The binding site on the ribosomal processing cysteine protease Prp, from Bacillota, mixes oily side chains with polar and charged ones along a largely helical surface. A binder has to cover the oily parts without crowding them or cutting polar groups off from water. The starting design is a 65-residue minibinder with three helices. All structures and outcomes here are model predictions rather than experimental results.

Target sequence: MIIITVIRSDGVIKGFSVKGHAGFKPRGEDIICAAVSMLAQTALLGLGRYIKEGLSFSIDDDSGILKCALPGKLSDLEQIRAEAILETMMDGLKNLQKNYARHIRVFRRRWTPC

Starting design: SFVRRAFKRLLELAKENGDEDSEQVVAEAMRAVAAIAKATGGDLEEIEEILEEFEEEMEEEEEEQ

Computed backbone of the complex, before any changes:
């Protein structure tokens, strides 16, 4: 199962992670994994055009983990743009989840310092 | 770019699998990609190029013999 976790603080998206394997097909041949990767990387491309400093992301092919962290401070415009991009990404992932709930799950978590 | 590589991999898998589930996954993924591009205010030229390529691929597959 692929698990997408979106982290929020005070209602503001602070980052997200994508972990695991869909289990729909073998790892290198899993089209659900490929679709999730496409959506996540499209969102990262959009964020990178508007957030010039402090946007952090990493992709670990061996562990199958993608992580994205937004900077602690965003301008009002950056925040509006980031919210629009990430909420739209989440809506797309939820649409996939509707038909493939055994292979993909989307969670929301509150960020805690500890 | 990571996005174009992910797109080509998605298309490769759809062609290799060739079943209705794979085609549905691709269609839903590309619809979501289009929605994300729109949410960015339409400034993602690379994504617009990718969406055009996808539409051309779908048109070629719809031509039947």
């Amino acid at each position: 199962m692929i698990i997408i976790t979106v982290i929020r603080s005070d209602g503001v998206i602070k980052g997200f992670s994508v972990k695991g394997h869909a289990g729909f097909k073998p790892r290198g041949e899993d089209i659900i994994c490929a679709a999730v990767s496409m959506l996540a990387q499209t969102a990262l491309l959009g964020l990178g055009r508007y957030i010039k400093e402090g946007l952090s992301f990493s992709i670990d092919d061996d562990s199958g983990i993608l992580k994205c962290a937004l900077p602690g401070k965003l301008s009002d415009l950056e925040q509006i743009r980031a919210e629009a991009i990430l909420e739209t990404m989440m809506d797309g992932l939820k649409n996939l989840q509707k038909n493939y709930a055994r292979h993909i799950r989307v969670f929301r978590r509150r960020w805690t310092p500890c | 770019s990571f996005v174009r590589r992910a797109f080509k991999r998605l298309l490769e898998l759809a062609k290799e699998n060739g079943d209705e589930d794979s085609e549905q996954v691709v269609a839903e993924a590309m619809r979501a990609v289009a929605a994300i591009a729109k949410a960015t205010g339409g400034d993602l030229e690379e994504i617009e190029e990718i969406l055009e390529e996808f539409e051309e691929e779908m048109e070629e597959e719809e031509e039947e013999q």

Each round makes substitutions in the current lead, initially the starting design, and is judged against it.

## Round 1: A29D/I36P

Carrying A29D/I36P, the binder forms a far weaker predicted interaction than the current lead, with no reliable pose. In the lead's second helix, Ala29 rests on the target's Ala35, and Ile36 on its Thr42, Thr88 and Met89. Aspartate probably buries a charge, while proline may disrupt the helix.

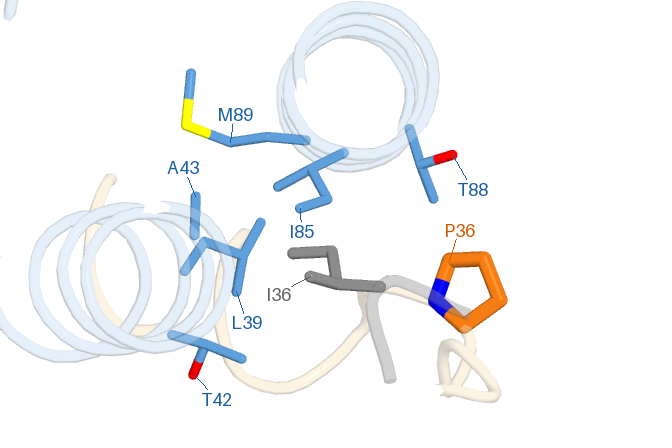
I36P laid onto the earlier design's pose near target Thr42, Thr88 and Met89, with the old side chain gray, the new one orange and target residues blue. These views use one predicted model apiece and draw its polar contacts as dashes; the description keeps to bonds found in a majority of the models.

## Round 2: Q24K/V25D/I36M

Here Q24K/V25D/I36M sharply lowers predicted binding, leaving the pose uncertain. The binder's Gln24 is peripheral, but its Val25 sits against the target's Ile31, Ile32 and Tyr100, a poor setting for a carboxylate. Methionine keeps position 36 hydrophobic while giving up isoleucine's branched shape.

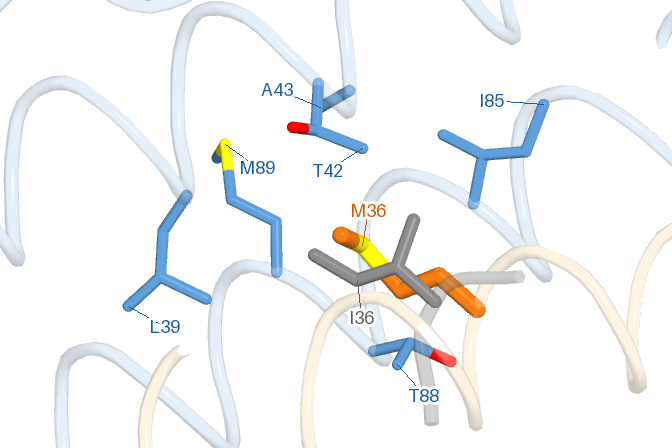
I36M beside target Thr42, Thr88 and Met89.

## Round 3: L10G/S22Y/L44W

According to the model, L10G/S22Y/L44W likely diminishes binding greatly, and no convincing complex emerges. Glycine removes the leucine that covers the target's Ile31, Ala34, Ala35 and Met38. The new aromatic rings may also crowd the target, at Ile31 for position 22 and around Leu45, Gly46 and Arg49 for position 44.

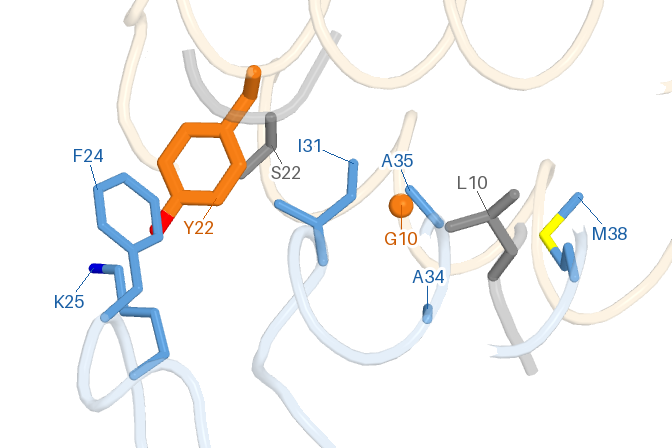
S22Y and L10G near target Ile31, Ala34, Ala35 and Met38.

## Round 4: V3S/I36L/L44D

With V3S/I36L/L44D, the binder is predicted to hold the target much less firmly, without a settled orientation. Its Val3 and Leu44 both contact the target's Leu45, so polar replacements plausibly uncover that patch. These losses obscure the effect of the milder I36L.

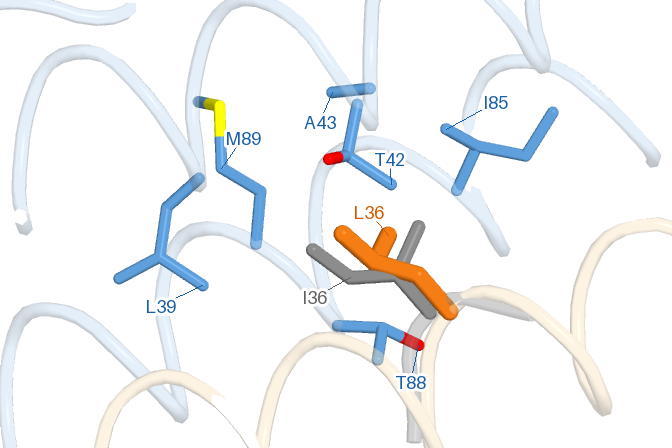
I36L among target Leu39, Thr42, Thr88 and Met89.

## Round 5: F2R/A6I/I36K

The F2R/A6I/I36K variant is expected to bind far less tightly than the current lead, and its placement is unresolved. The binder's Phe2 only grazes the target's Gln41. Likelier problems are isoleucine's bulk where Ala6 meets the target's Met38, and lysine's charge at the largely nonpolar site of Ile36.

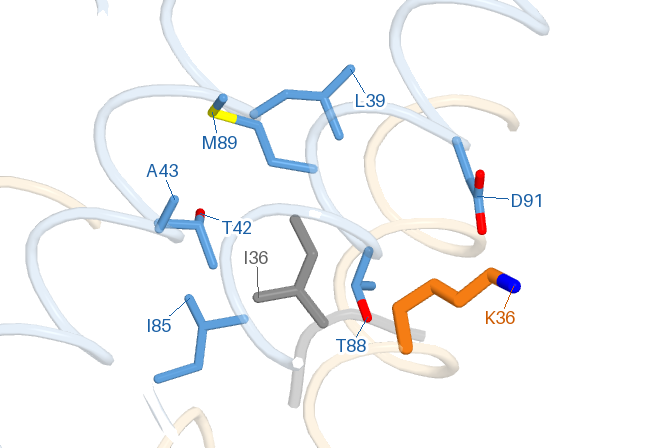
I36K with target Thr42, Thr88, Met89 and Asp91.

## Round 6: V33Y/A35S/D43Q

V33Y/A35S/D43Q likely makes a much poorer binder, which the model cannot position reliably. Tyrosine may be too large where the binder's Val33 meets the target's Met38. The binder's Ala35 only brushes the target's Thr88, while its Asp43 hydrogen-bonds to the target's Arg49 and Tyr50. The effects cannot be separated.

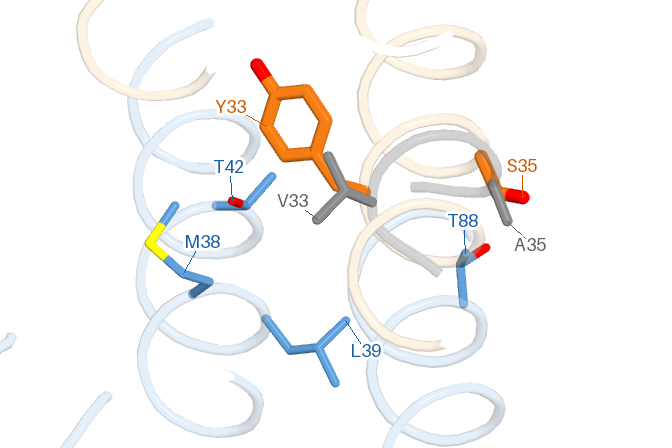
V33Y and A35S near target Met38, Leu39 and Thr88.

## Round 7: F2S/R9K/I36H

Carrying F2S/R9K/I36H, the binder has a much weaker modelled interaction and no dependable pose. Lysine may not reproduce the hydrogen bond from Arg9 to the backbone of the target's Gly28, and serine replaces a marginal contact. Histidine's flat, polar ring seems a poor match for the space Ile36 fills.

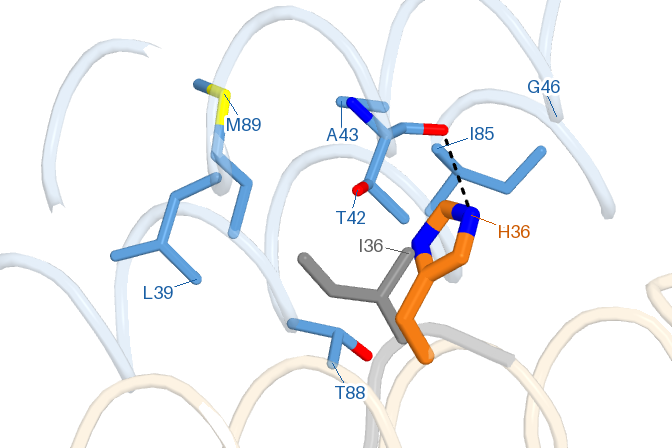
I36H beside target Thr42, Thr88 and Met89.

## Round 8: Q24N/I36R

Here Q24N/I36R lowers computed binding steeply, with no clear docking arrangement. The binder's Gln24 lies at the fringe of the target's Asn99 and Tyr100, so shortening it probably costs little. Suspicion falls on arginine, which brings a long, charged side chain toward the target's Met89.

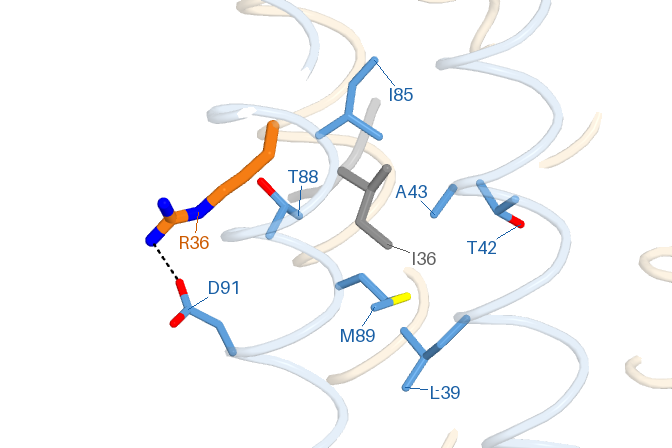
I36R with target Thr42, Met89 and Asp91.

## Round 9: A6V/E28Y/I36V

The model suggests that A6V/E28Y/I36V greatly diminishes binding, and the pose becomes doubtful. Valine adds bulk at position 6, beside the target's Met38, and removes some at position 36. Tyrosine replaces the glutamate that hydrogen-bonds to the target's Asn99. Poor steric fit at any of these positions could contribute.

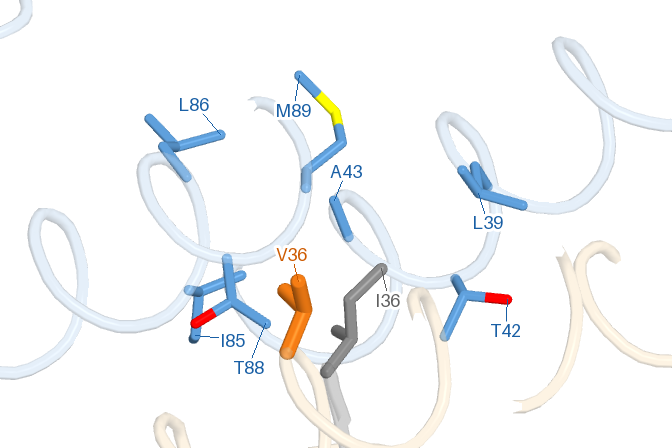
I36V laid onto the earlier design's pose near target Thr42, Thr88 and Met89.

## Round 10: R9K/V25A/A32L

With R9K/V25A/A32L, the predicted hold is far looser, and no trustworthy pose remains. Alanine at position 25 would cover less of the target's Ile31, Ile32 and Tyr100. Leucine may overfill the gap between the binder's Ala32 and the target's Leu39, and R9K again puts a hydrogen bond at risk.

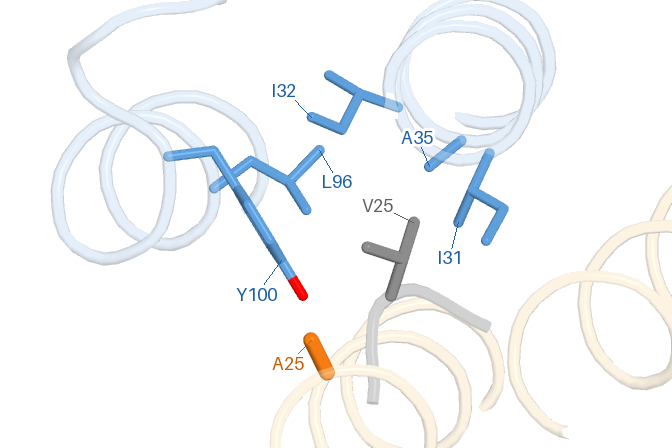
V25A facing target Ile31, Ile32 and Tyr100.

## Round 11: D21F/S22F

The D21F/S22F variant binds far less tightly in the prediction, which yields no firm placement. In the current lead, the backbone of Asp21 hydrogen-bonds to the target's Tyr100, and Ser22 touches its Ile31. Adjacent phenyl rings may need more room than this end of the helix offers.

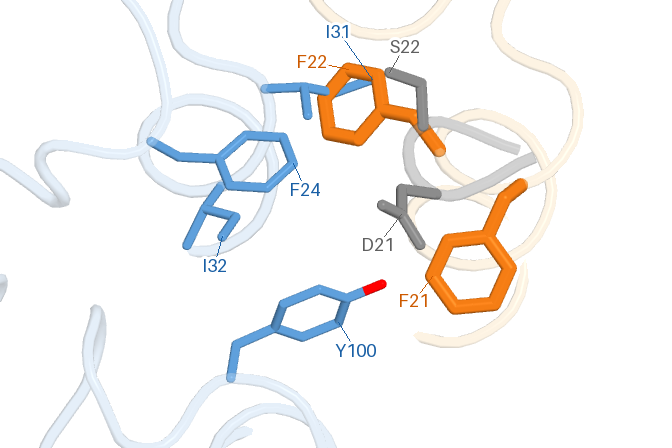
D21F and S22F laid onto the earlier design's pose near target Phe24, Ile31 and Tyr100.

## Round 12: F2W/S22T/I36A

F2W/S22T/I36A gives what is likely a far poorer binder, with an uncertain binding mode. Tryptophan enlarges a peripheral residue, and threonine adds a branch beside the target's Ile31. Alanine at position 36 probably leaves a cavity against the target's Thr42, Thr88 and Met89.

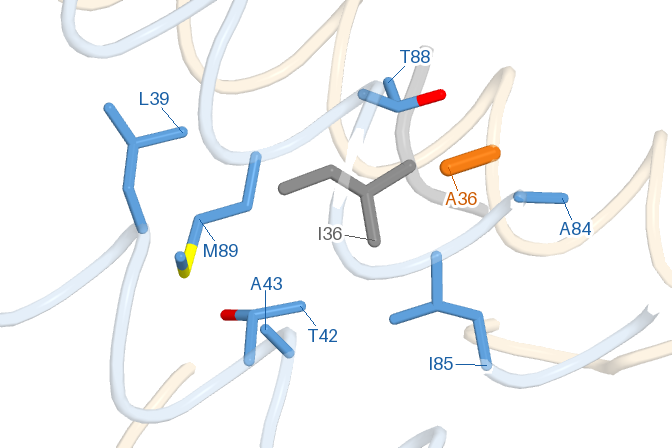
I36A facing target Thr42, Thr88 and Met89.

## Round 13: A6I/D21E

Carrying A6I/D21E, the binder is predicted to interact far more weakly, and its position is poorly defined. Glutamate preserves the charge and backbone of Asp21, which bonds to the target's Tyr100. Crowding of the target's Met38 by Ile6 seems the better explanation, consistent with the earlier enlargements of Ala6.

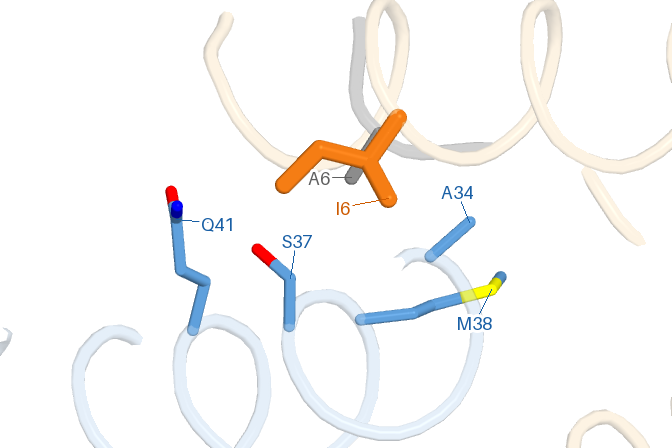
A6I beside target Ala34, Ser37, Met38 and Gln41.

## Round 14: D19E/V33Y

Here D19E/V33Y cuts predicted binding heavily, leaving no credible pose. D19E is a conservative change in a binder loop that scarcely reaches the target's Lys25. As in round 6, the likelier cause is a tyrosine forced into valine's place against the target's Met38.

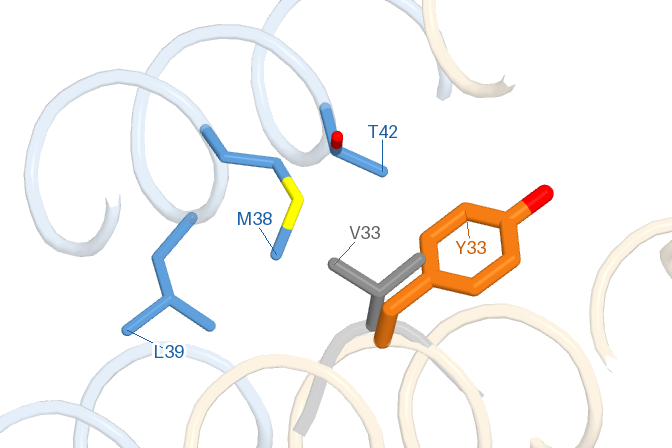
V33Y next to target Met38, Leu39 and Thr42.

## Round 15: V3Q/L44Q

By the model's account, V3Q/L44Q likely weakens binding severely, and docking is inconclusive. The binder's Val3 contacts the target's Met38, Gln41 and Leu45, and its Leu44 also covers Leu45. As in round 4, polar groups presumably serve this hydrophobic patch poorly.

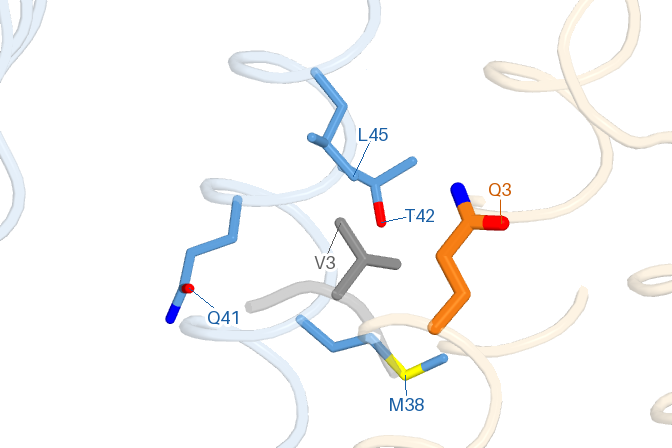
V3Q near target Met38, Gln41 and Leu45.

## Round 16: V25I/E28Q

With V25I/E28Q, the binder is predicted to hold the target more firmly, and this variant becomes the current lead. Ile25 keeps valine's contacts with the target's Ile31, Ile32 and Tyr100 and also reaches Phe24. Gln28 gives up glutamate's hydrogen bond to the target's Asn99 and lies against Leu96.

Fuller hydrophobic coverage and the removal of a charge beside leucine could both help, though neither is tested alone. Elsewhere, the binder's Asp21 bonds to the target's Tyr100 through its side chain instead of its backbone, and Asp43 loses its backbone bond to the target's Arg49.

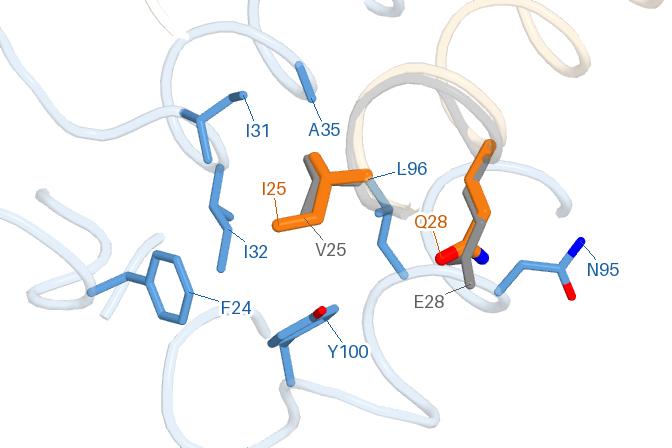
V25I and E28Q with target Phe24, Ile31, Ile32, Leu96 and Tyr100.

## Round 17: F7M/L13E

The F7M/L13E variant is expected to bind much less tightly than the current lead, which stays in place. Met7 retains phenylalanine's contact with the target's Met38. Glu13 still touches the target's Ile31, but loses leucine's contact with Glu29 and brings a negative charge close to Asp30. Repulsion on this acidic stretch is a plausible cause.

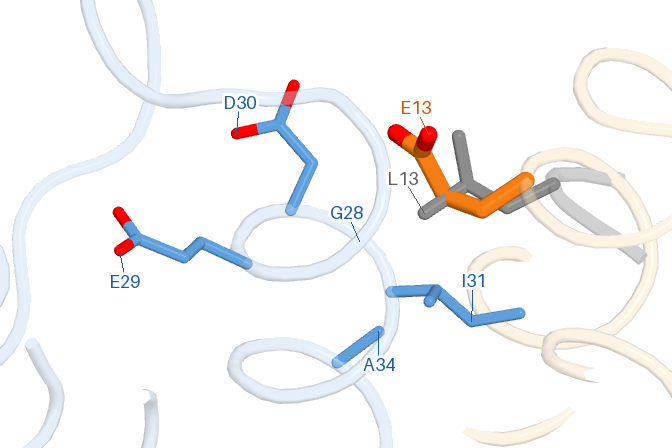
L13E near target Glu29, Asp30 and Ile31.

## Round 18: F2R/T40A/D43R

F2R/T40A/D43R likely makes a better binder than the current lead, and all three substitutions are carried forward. In the outgoing lead, Phe2 lies against the target's Gln41, Phe57 and Ile59. Arg2 loses Phe57 but keeps the others and forms a salt bridge with the target's Asp61. Ala40 preserves the backbone hydrogen bond to the target's Tyr50, trading threonine's packing against Gly46 and Tyr50 for contact with Ile85. Arg43 only skims the target's Arg49, which aspartate rested against.

The salt bridge is an appealing explanation, although it is not isolated, and the contacts do not show a benefit from Arg43. The result also suggests that F2R was not the main problem in round 5.

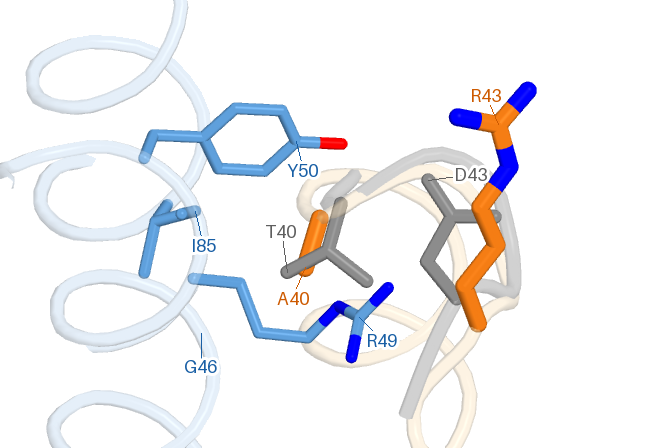
T40A and D43R near target Gly46, Arg49, Tyr50 and Ile85.

## Round 19: D21E/S22N/F54Y

Carrying D21E/S22N/F54Y, the binder forms a weaker predicted interaction than the current lead, which is retained. Glu21 rests on the target's Tyr100 without aspartate's backbone hydrogen bond, and Asn22 sits more closely against the target's Ile31 than serine does. Neither Phe54 nor Tyr54 makes a lasting target contact.

The binder's Leu10 shifts from the target's Ile31 to Met38, while its Met30 loses contact with Met38. The missing bond and altered packing may together explain the decline.

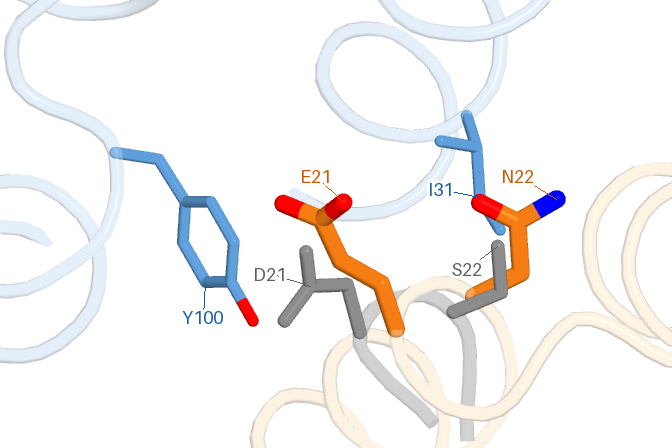
D21E and S22N beside target Ile31 and Tyr100.

## What the target favors

The best design is the round 18 variant, which carries F2R/V25I/E28Q/T40A/D43R. It has a confidently modelled interface and is predicted to bind far better than the start.

Final sequence: SRVRRAFKRLLELAKENGDEDSEQIVAQAMRAVAAIAKAAGGRLEEIEEILEEFEEEMEEEEEEQ

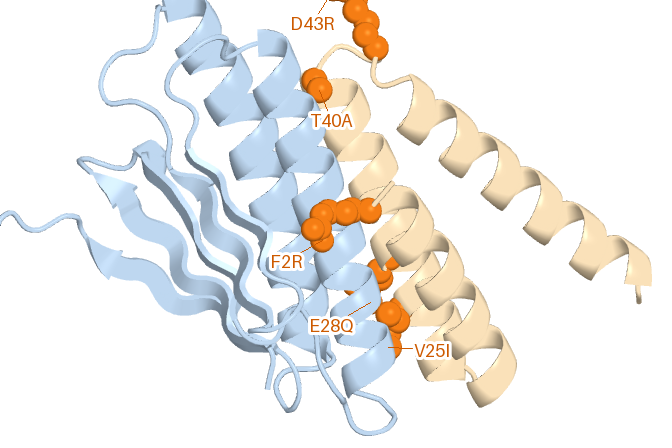
The whole final complex, with the target pale blue, the binder pale orange and side chains that differ from the start as orange spheres.

Because substitutions always come in groups, preferences at single positions are inferences. The predictions favor a closely fitted hydrophobic face. The binder's Val3, Ala6, Phe7, Met30 and Val33 surround the target's Met38, while Leu10, Leu13 and Ile25 cover its Ile31. The binder's Val3, Leu44 and Ile47 shield the target's Leu45. Its Ile36 contacts the target's Leu39, Thr42, Ala43, Thr88 and Met89, and every variant replacing it fares far worse.

At the margins, the predictions favor a binder with arginine at position 2 near the target's Asp61, and neutral glutamine at 28, which touches the target's Leu96 and bonds to the backbone of Asn95. They also favor keeping the backbone hydrogen bonds from Asp21 and Ala40 to the target's Tyr100 and Tyr50.

The predictions argue against enlarging the binder's small residues at 6, 22 and 32, placing tyrosine at 33, or making 3, 25, 29 or 44 polar or charged. They also disfavor an acidic residue at 13, beside the target's Asp30.